Designing a minibinder against a Kinetoplastibacterium thiol-disulfide isomerase

The target is a thiol-disulfide isomerase from Candidatus Kinetoplastibacterium, and the sequence used here may be a single domain of the protein.

Target sequence: MLLYPNKDKLLNKEKDCYLILCFCADWCNTCRQYKQKLSILSDQLKRHMFYWIDIEDNYEFIGDEDIINFPTLLVQIDKKTVFYGNIDSNIDHLSMVIKTISIDSNHIKTKLPNVWKMLEL

The binder is a minibinder of 66 residues with three helices, and it starts as: LPELTEAEAAEELKRLLEGQVDTTDPEALRRAAREGEAIRDRIGNDEAAKRRIQKRIDAFRRVRGV

Modelled complex:
């Protein structure tokens, strides 16, 4: 199920849960089309928590990062960033990213705030 | 013109960018971006907030090709 920061609080019950944030904008047509595909994928992947981050509604989630390309994806496993970047709007690309990452993937530094804590509030 | 907080500027920018802008008219898109920059400039003495607002305007310009 596609989750939203303003409606859906993150429940930290399982440490092996994948946290997936998609940064987009509602005024962007590509984003609106991608959101529909992302919602379908989120229903198929029950170990993954998918959050939709609209940069206009939830601008605080950007912190000091420069997110000017959409969609931009953040993947965290056990609060560690294992993927951060712009991705192709073809949903199969996201599926491949999810398939290839693990807790053992390299930790990536970002200028993003503590999104895990922000989602729990 | 009264000063805006970052939150007020963010809300005005949201309305502007999600409003009725003719996406087939490059001048309308450029005007929307310039109006966004005017909103940014109404933030008081908070350069970090201005930069955060500018990032959303930059994203708009990039996606719209203006």
């Amino acid at each position: 199920m596609l989750l939203y920061p303003n409606k859906d609080k993150l429940l930290n019950k399982e440490k092996d849960c994948y946290l997936i944030l998609c940064f987009c904008a509602d005024w962007c047509n590509t984003c609106r089309q991608y959101k529909q595909k992302l919602s379908i994928l989120s229903d198929q992947l029950k170990r993954h928590m998918f959050y939709w981050i609209d940069i206009e509604d939830n601008y605080e989630f950007i912190g000091d990062e420069d997110i000017i390309n959409f969609p931009t994806l953040l993947v965290q496993i056990d609060k560690k960033t294992v993927f951060y970047g712009n991705i192709d709007s073809n949903i199969d690309h996201l599926s491949m990213v999810i398939k290839t990452i693990s807790i053992d993937s390299n930790h990536i530094k970002t200028k993003l705030p503590n999104v895990w804590k922000m989602l729990e509030l | 013109l009264p000063e805006l907080t970052e939150a007020e500027a963010a809300e005005e920018l949201k309305r502007l960018l999600e409003g009725q802008v003719d996406t087939t008219d490059p001048e309308a898109l450029r005007r929307a971006a310039r109006e966004g920059e005017a909103i940014r400039d109404r933030i008081g003495n908070d350069e970090a907030a201005k930069r955060r607002i500018q990032k959303r305007i930059d994203a708009f310009r990039r996606v719209r090709g203006v």

The site on the target is made mostly of loops. One carries Asp26, Trp27 and Cys28. Another stretch holds Ile55, Glu56 and Asp57, with Tyr59 in a helix just beyond, and a further loop runs from Gly63 through the acidic Asp64, Glu65 and Asp66 to Ile67, Ile68, Asn69 and Phe70. The starting binder meets this mixture of nonpolar side chains and negative charge with its first and third helices.

All structures and binding effects described here come from a prediction model, not from laboratory tests. Each variant is built on and compared with the template, meaning the best design up to that point, which is initially the starting binder. Replacements always refer to binder residues.

According to the prediction, the Asp22Glu variant binds the target better than the template. The residue lies in a binder loop and has no steady contact with the target in either form. Its neighbour Val21, however, now rests against the target's Trp27, so the longer side chain may act indirectly, by changing how the loop sits. This variant becomes the template.

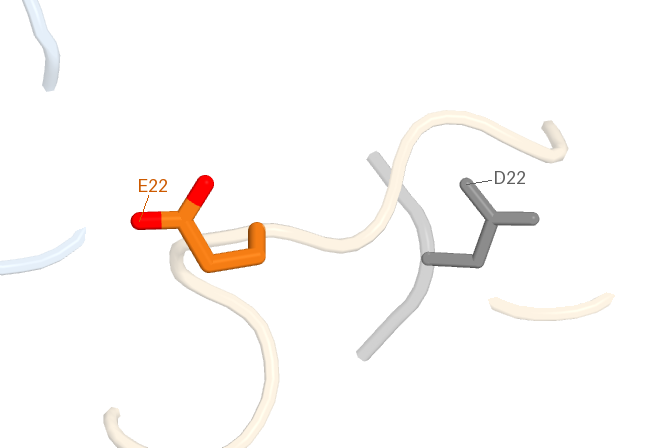
Asp22Glu, with the old binder laid onto the new pose, the old side chain in gray and the new in orange; target residues, blue in the close-ups, are too distant to be drawn here. In every panel, a dashed line is a polar contact in that particular model; the text follows the consensus of the predictions, so the two can differ.

For the Phe60Asn variant, the computed result is a large loss in binding relative to the template. Phe60, in the third helix, lies against the target's Trp27, and with asparagine there the model cannot place the binder reliably. A small polar amide is probably a poor substitute for a phenyl ring beside the broad indole of a tryptophan. Phe60 stays.

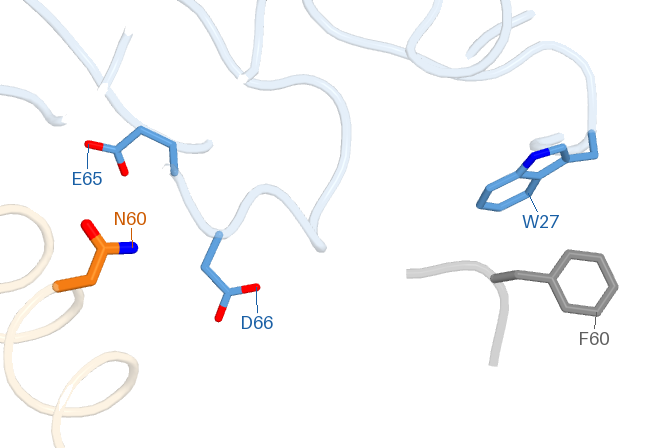
Phe60Asn, laid onto the earlier design's pose, with the target's Trp27, Glu65 and Asp66.

Judged against the template, the Leu17Lys variant's predicted hold on the target is far looser. Leu17 reaches the target's Trp27 from the first helix, and the lysine version has no dependable bound arrangement. Although acidic target residues are nearby, the likely problem is a charge placed where the tryptophan needs nonpolar cover. Leucine is kept.

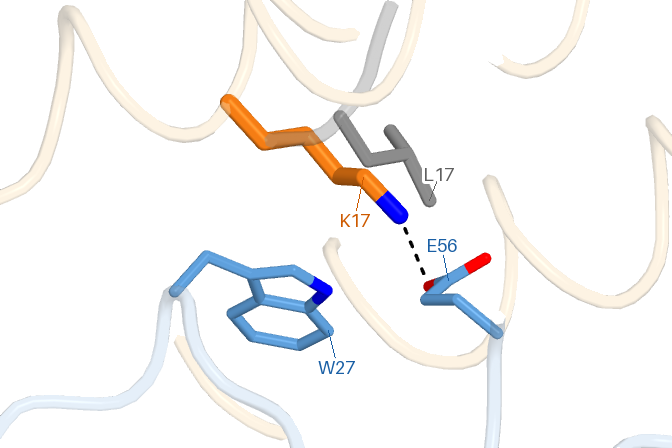
Leu17Lys, with the target's Trp27 and Glu56.

The variant combining Lys55Gln and Arg56Tyr is predicted to bind far worse than the template. Both positions are in the third helix. Lys55 lies along the target's Glu65 and hydrogen bonds to the backbone of Asp64 and Glu65, while Arg56 touches the target's Tyr59 and forms a salt bridge with Glu56. The variant yields no trustworthy complex. Removing two positive charges from opposite an acidic surface is a plausible cause, but this pairing cannot apportion the loss. Neither replacement is kept.

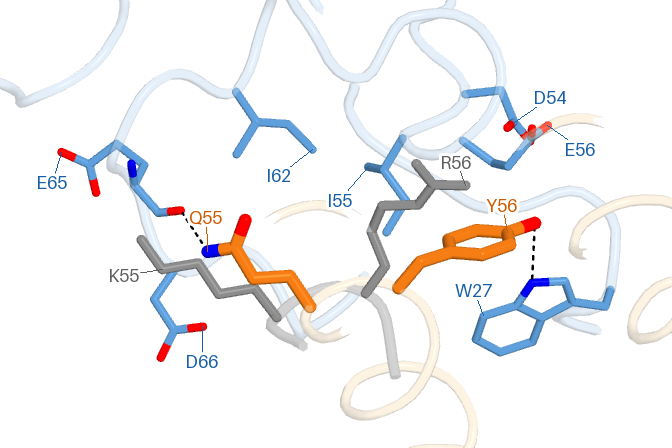
Lys55Gln and Arg56Tyr, with target residues including Ile55, Glu56, Glu65 and Asp66.

For Ala7Glu, modelled binding comes out about level with the template. Alanine and glutamate alike only graze the target's Tyr59 from the first helix. The position seems peripheral enough to accept a charge without profiting from it, and the template is unchanged.

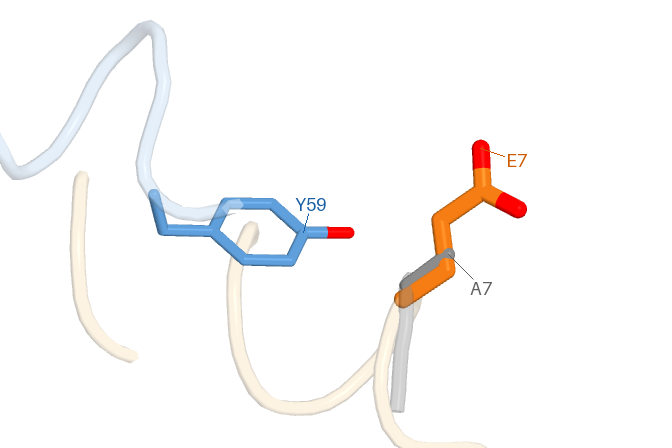
Ala7Glu, with the target's Tyr59.

The Asp58Met variant's expected hold on the target is neither appreciably firmer nor looser than the template's. Asp58, in the third helix, just brushes the target's Ile68, and methionine makes no lasting contact at all. Extra nonpolar surface apparently does little where it does not meet the target, and Asp58 remains.

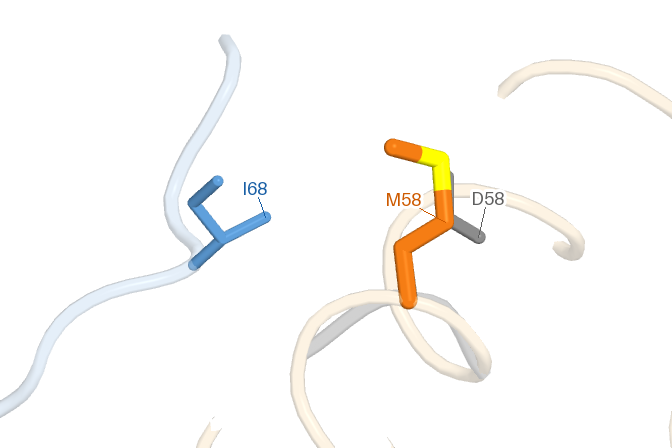
Asp58Met, with the target's Ile68.

According to the prediction, the Lys55Tyr variant binds worse than the template. Tyrosine leans on the target's Asp66, but gives up the lysine's contact with Glu65 and its hydrogen bonds to the backbone of Asp64 and Glu65. A flexible, positively charged hydrogen bond donor appears to suit this acidic loop better than a neutral ring does. Lys55 is retained.

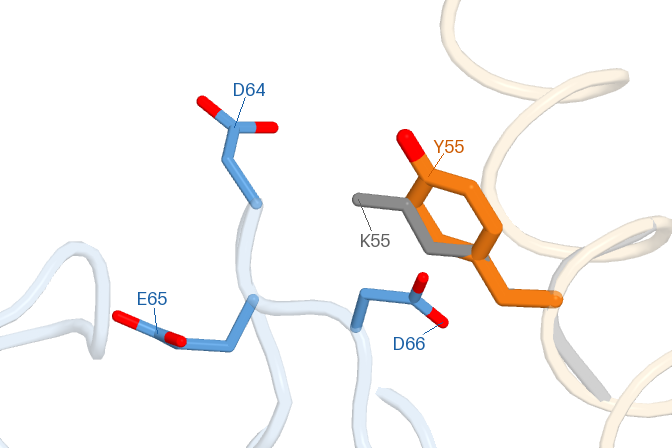
Lys55Tyr, with the target's Asp64, Glu65 and Asp66.

With Glu18Leu and Ala28Glu together, the computed result is a gain in binding over the template. Glu18, in the first helix, holds a negative charge close to the target's Asp26, Asp54 and Asp57. Leucine removes that charge and settles against Asp26 and Trp27. Position 28, in the binder's second helix, has no steady target contact before or after, and the binder's Arg62 loses its packing against the target's Asn69. Relief of repulsion and added cover for the tryptophan offer the readiest explanation, although Glu18Leu is not tested alone. Both replacements enter the template.

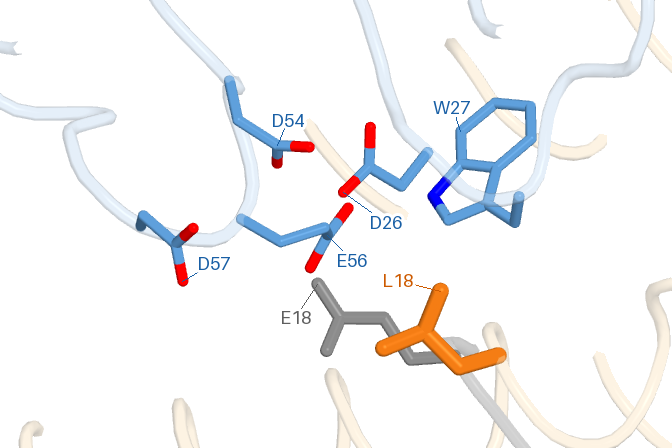
Glu18Leu, with the target's Asp26, Trp27, Asp54, Glu56 and Asp57.

Against this template, the Leu13Arg variant's modelled grip is much looser. Leu13, in the first helix, makes only glancing contact with the target's Glu56. Arginine might seem a natural partner for that acid, yet the model finds no convincing placement for the binder. So faint a contact does not explain the loss; the leucine may instead support the binder's own fold. It stays.

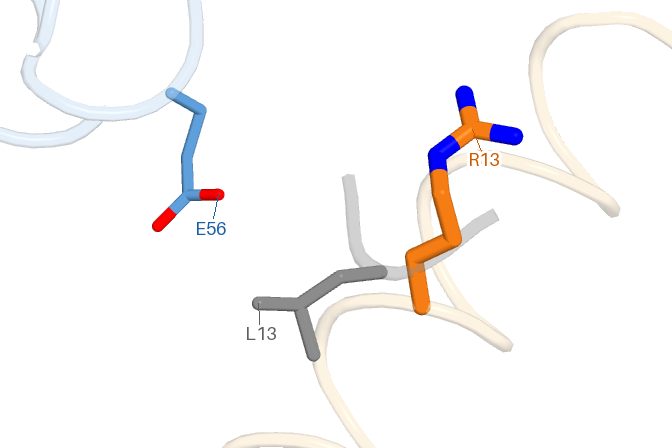
Leu13Arg, laid onto the earlier design's pose, with the target's Glu56.

The Val63Tyr and Arg64Ser variant is predicted to bind worse than the template. Near the end of the third helix, Val63 fits against the target's Trp27, Cys28 and Phe70, and Arg64 also lies on Trp27. Tyrosine keeps Cys28 and Phe70, adds Asn69 and hydrogen bonds to the Phe70 backbone, but it leaves Trp27, and serine makes no steady contact. Elsewhere, the binder's Lys55 picks up the target's Asp66, while Arg56 loses the target's Tyr59 and Arg62 loses Ile68. Uncovering the tryptophan may outweigh the new hydrogen bond, though the two replacements cannot be separated here. Both are dropped.

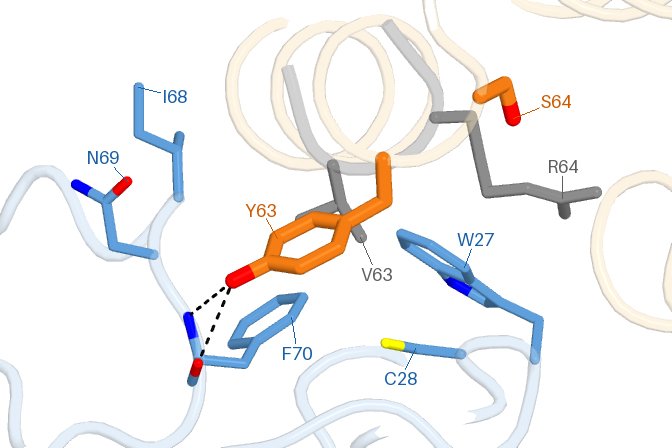
Val63Tyr and Arg64Ser, with the target's Trp27, Cys28, Ile68, Asn69 and Phe70.

For Ala59Val, the prediction is a gain in binding over the template. From the third helix, alanine touches the target's Trp27 and Ile68, whereas valine reaches Trp27, Ile55, Ile67 and Phe70. Its additional methyl groups seem to fill a small nonpolar hollow. The binder's Val21 also gains a backbone hydrogen bond to the target's Asn29, and Arg62 gains a hydrogen bond to the backbone of the target's Ile67, while Lys55 loses a salt bridge with the target's Asp66. Val59 is carried forward.

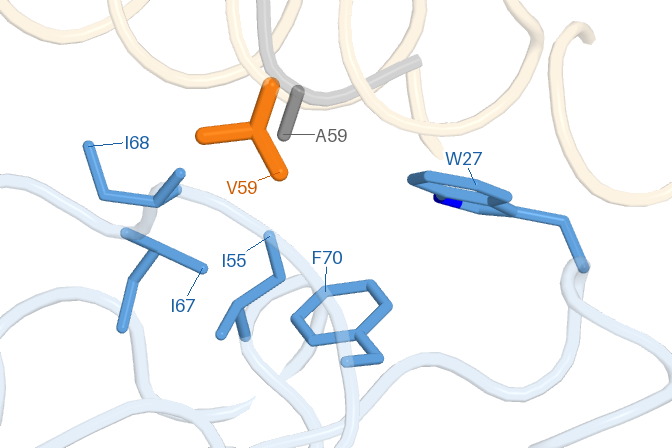
Ala59Val, with the target's Trp27, Ile55, Ile67, Ile68 and Phe70.

The Leu17Phe variant's computed hold on the target is about as firm as the template's. Phenylalanine meets the target's Trp27 as leucine does, though the binder's Val59 loses touch with that residue. Set beside the lysine result, this suggests that position 17 needs nonpolar character but gains nothing from a ring. Leu17 remains.

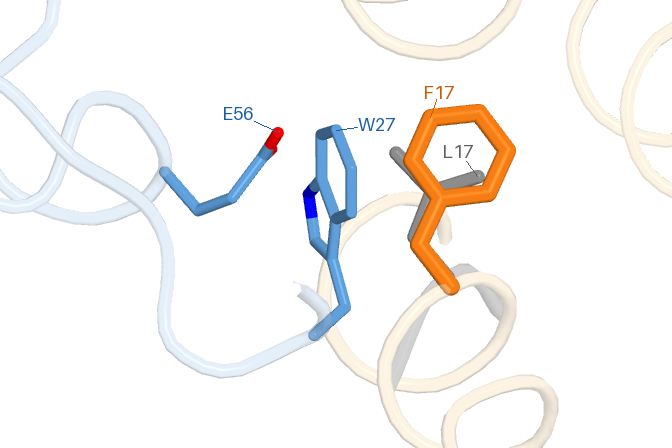
Leu17Phe, with the target's Trp27 and Glu56.

According to the prediction, the variant with Leu13Phe and Arg64Met binds worse than the template. Phenylalanine presses on the target's Glu56, which leucine only skims, and methionine preserves the arginine's contact with Trp27. The backbone hydrogen bond between the binder's Val21 and the target's Asn29 disappears. Added bulk at position 13 or lost charge at position 64 could be responsible, and the pair does not show which. Neither is adopted.

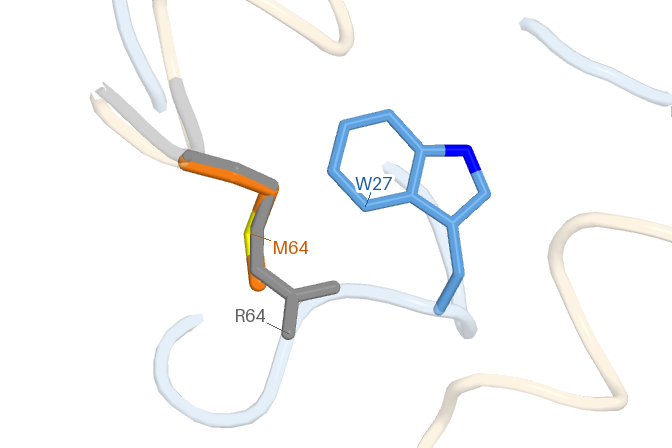
Arg64Met, with the target's Trp27.

For Arg56Tyr alone, the modelled result is a large loss in binding. The arginine's salt bridge with the target's Glu56 and its packing against Glu56 and Tyr59 give way to a complex that cannot be placed with confidence. This replacement is therefore damaging without Lys55Gln, presumably because a rigid, neutral ring cannot reproduce the reach and charge of arginine. Arg56 is kept.

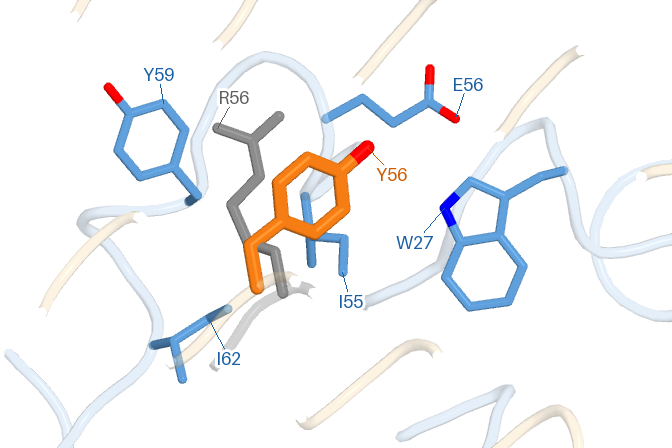
Arg56Tyr, with the target's Trp27, Ile55, Glu56, Tyr59 and Ile62.

Judged against the template, the Phe60Leu variant's predicted hold is far looser. Leucine still touches the target's Trp27, so the contacts alone do not account for the drop. With asparagine also faring badly, the inference is that position 60 needs the size or flat aromatic face of phenylalanine, and that being nonpolar is not enough. Phe60 stays.

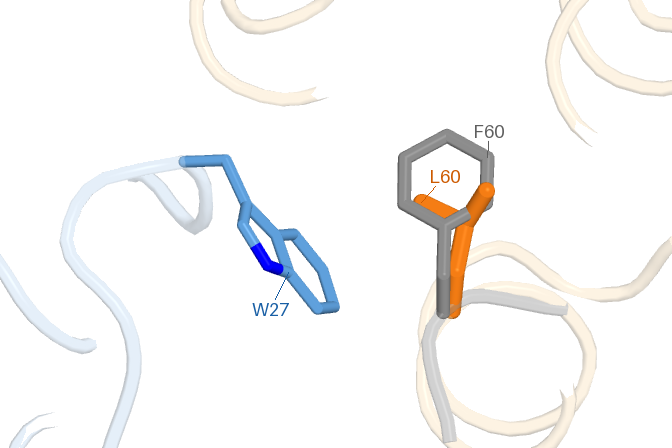
Phe60Leu, with the target's Trp27.

The Val63Phe variant is expected to bind far worse than the template. Phenylalanine keeps the valine's contacts with the target's Trp27, Asn69 and Phe70 and adds Cys28. However, the hydrogen bonds from the binder's Val21 and Arg62 are lost, as is the contact between its Val59 and the target's Ile67. The ring probably props the binder out of its close fit, a reading that also suits the earlier variant with tyrosine here. Val63 is retained.

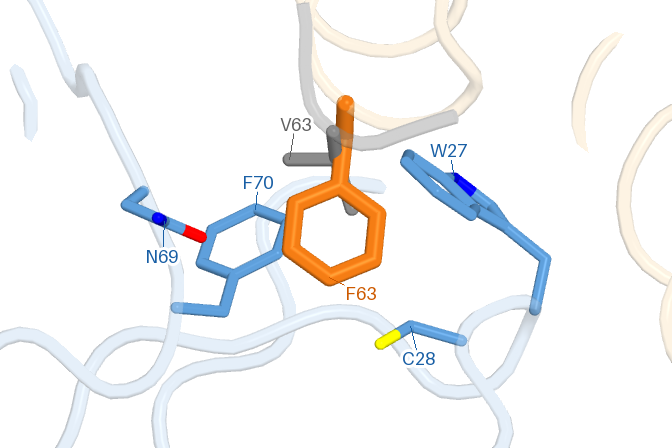
Val63Phe, with the target's Trp27, Cys28, Asn69 and Phe70.

For Val59Tyr, computed binding shows a large loss relative to the template. The tyrosine keeps the target's Ile55, Ile67 and Phe70, extends to the target's Tyr59 and Ile62, and hydrogen bonds to the Ile67 backbone, but it no longer touches Trp27. The hollow that favors valine over alanine seems too small for a phenol ring, however broad the new contacts look. Val59 remains.

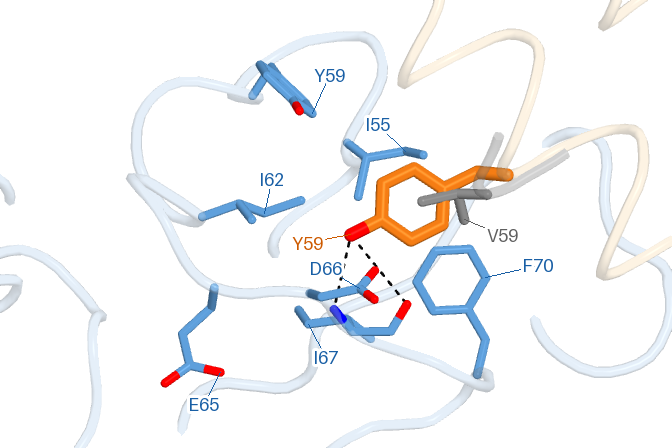
Val59Tyr, with target residues including Ile55, Tyr59, Ile62, Ile67 and Phe70.

With Leu17Met and Arg52Lys together, the predicted hold on the target is looser than the template's. Methionine maintains the contact with the target's Trp27, and lysine lies against the target's Tyr59, which the arginine scarcely reaches. These contacts give no clear reason for the decline, and it cannot be assigned to either replacement. The template stands.

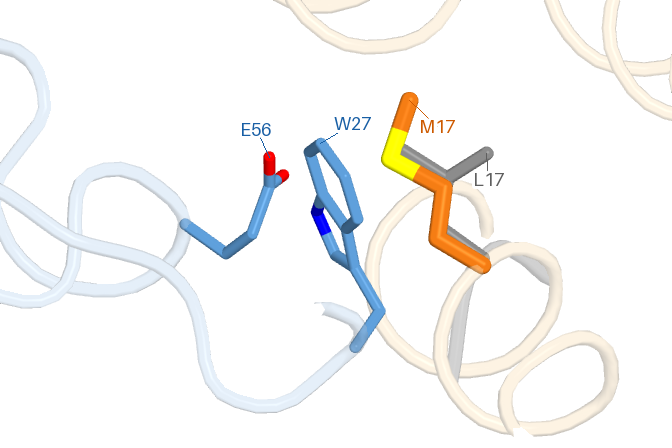
Leu17Met, with the target's Trp27 and Glu56.

The best design overall carries Glu18Leu, Asp22Glu, Ala28Glu and Ala59Val. It is predicted to bind far better than the starting binder, and its interface is modelled with confidence.

Final sequence: LPELTEAEAAEELKRLLLGQVETTDPEELRRAAREGEAIRDRIGNDEAAKRRIQKRIDVFRRVRGV

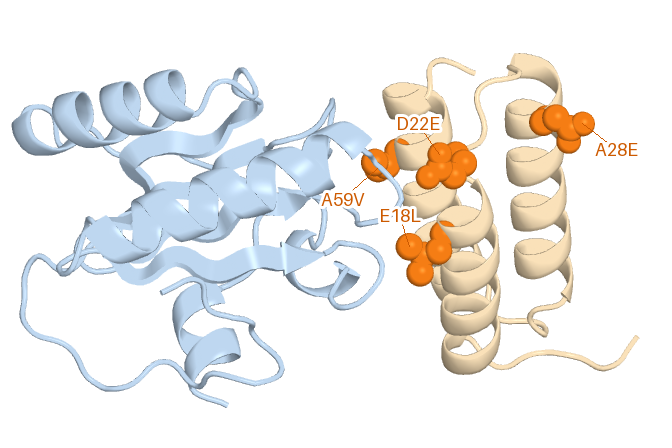
The final complex, with the target in pale blue, the binder in pale orange and the side chains that differ from the start as orange spheres.

The predictions favor a binder that surrounds the target's Trp27, as Leu17, Leu18, Val21, Val59, Phe60, Val63 and Arg64 do in the final design. Position 60 does best with phenylalanine, while position 17 accepts leucine or phenylalanine. Positions 59 and 63, both facing the target's Phe70, favor compact valines over aromatic rings. At position 18, beside the target's aspartates, leucine appears preferable to an acid, though that evidence comes from a paired replacement. Glutamate is favored over aspartate at loop position 22, apparently indirectly.

Around this nonpolar centre, the predictions favor keeping the long basic side chains. Arg56 pairs with the target's Glu56, and Lys14, which is never varied, pairs with Asp57. Lys55 ends up against the target's Tyr59 with a hydrogen bond to the Gly63 backbone, and Arg62 bonds to the backbone of the target's Ile67. The changes to avoid, on these predictions, are lysine at position 17, arginine at 13, asparagine or leucine at 60, tyrosine at 55 or 56, and bulky rings at 59 or 63, even when they add contacts. The replacements tried at the peripheral positions 7 and 58 make little computed difference.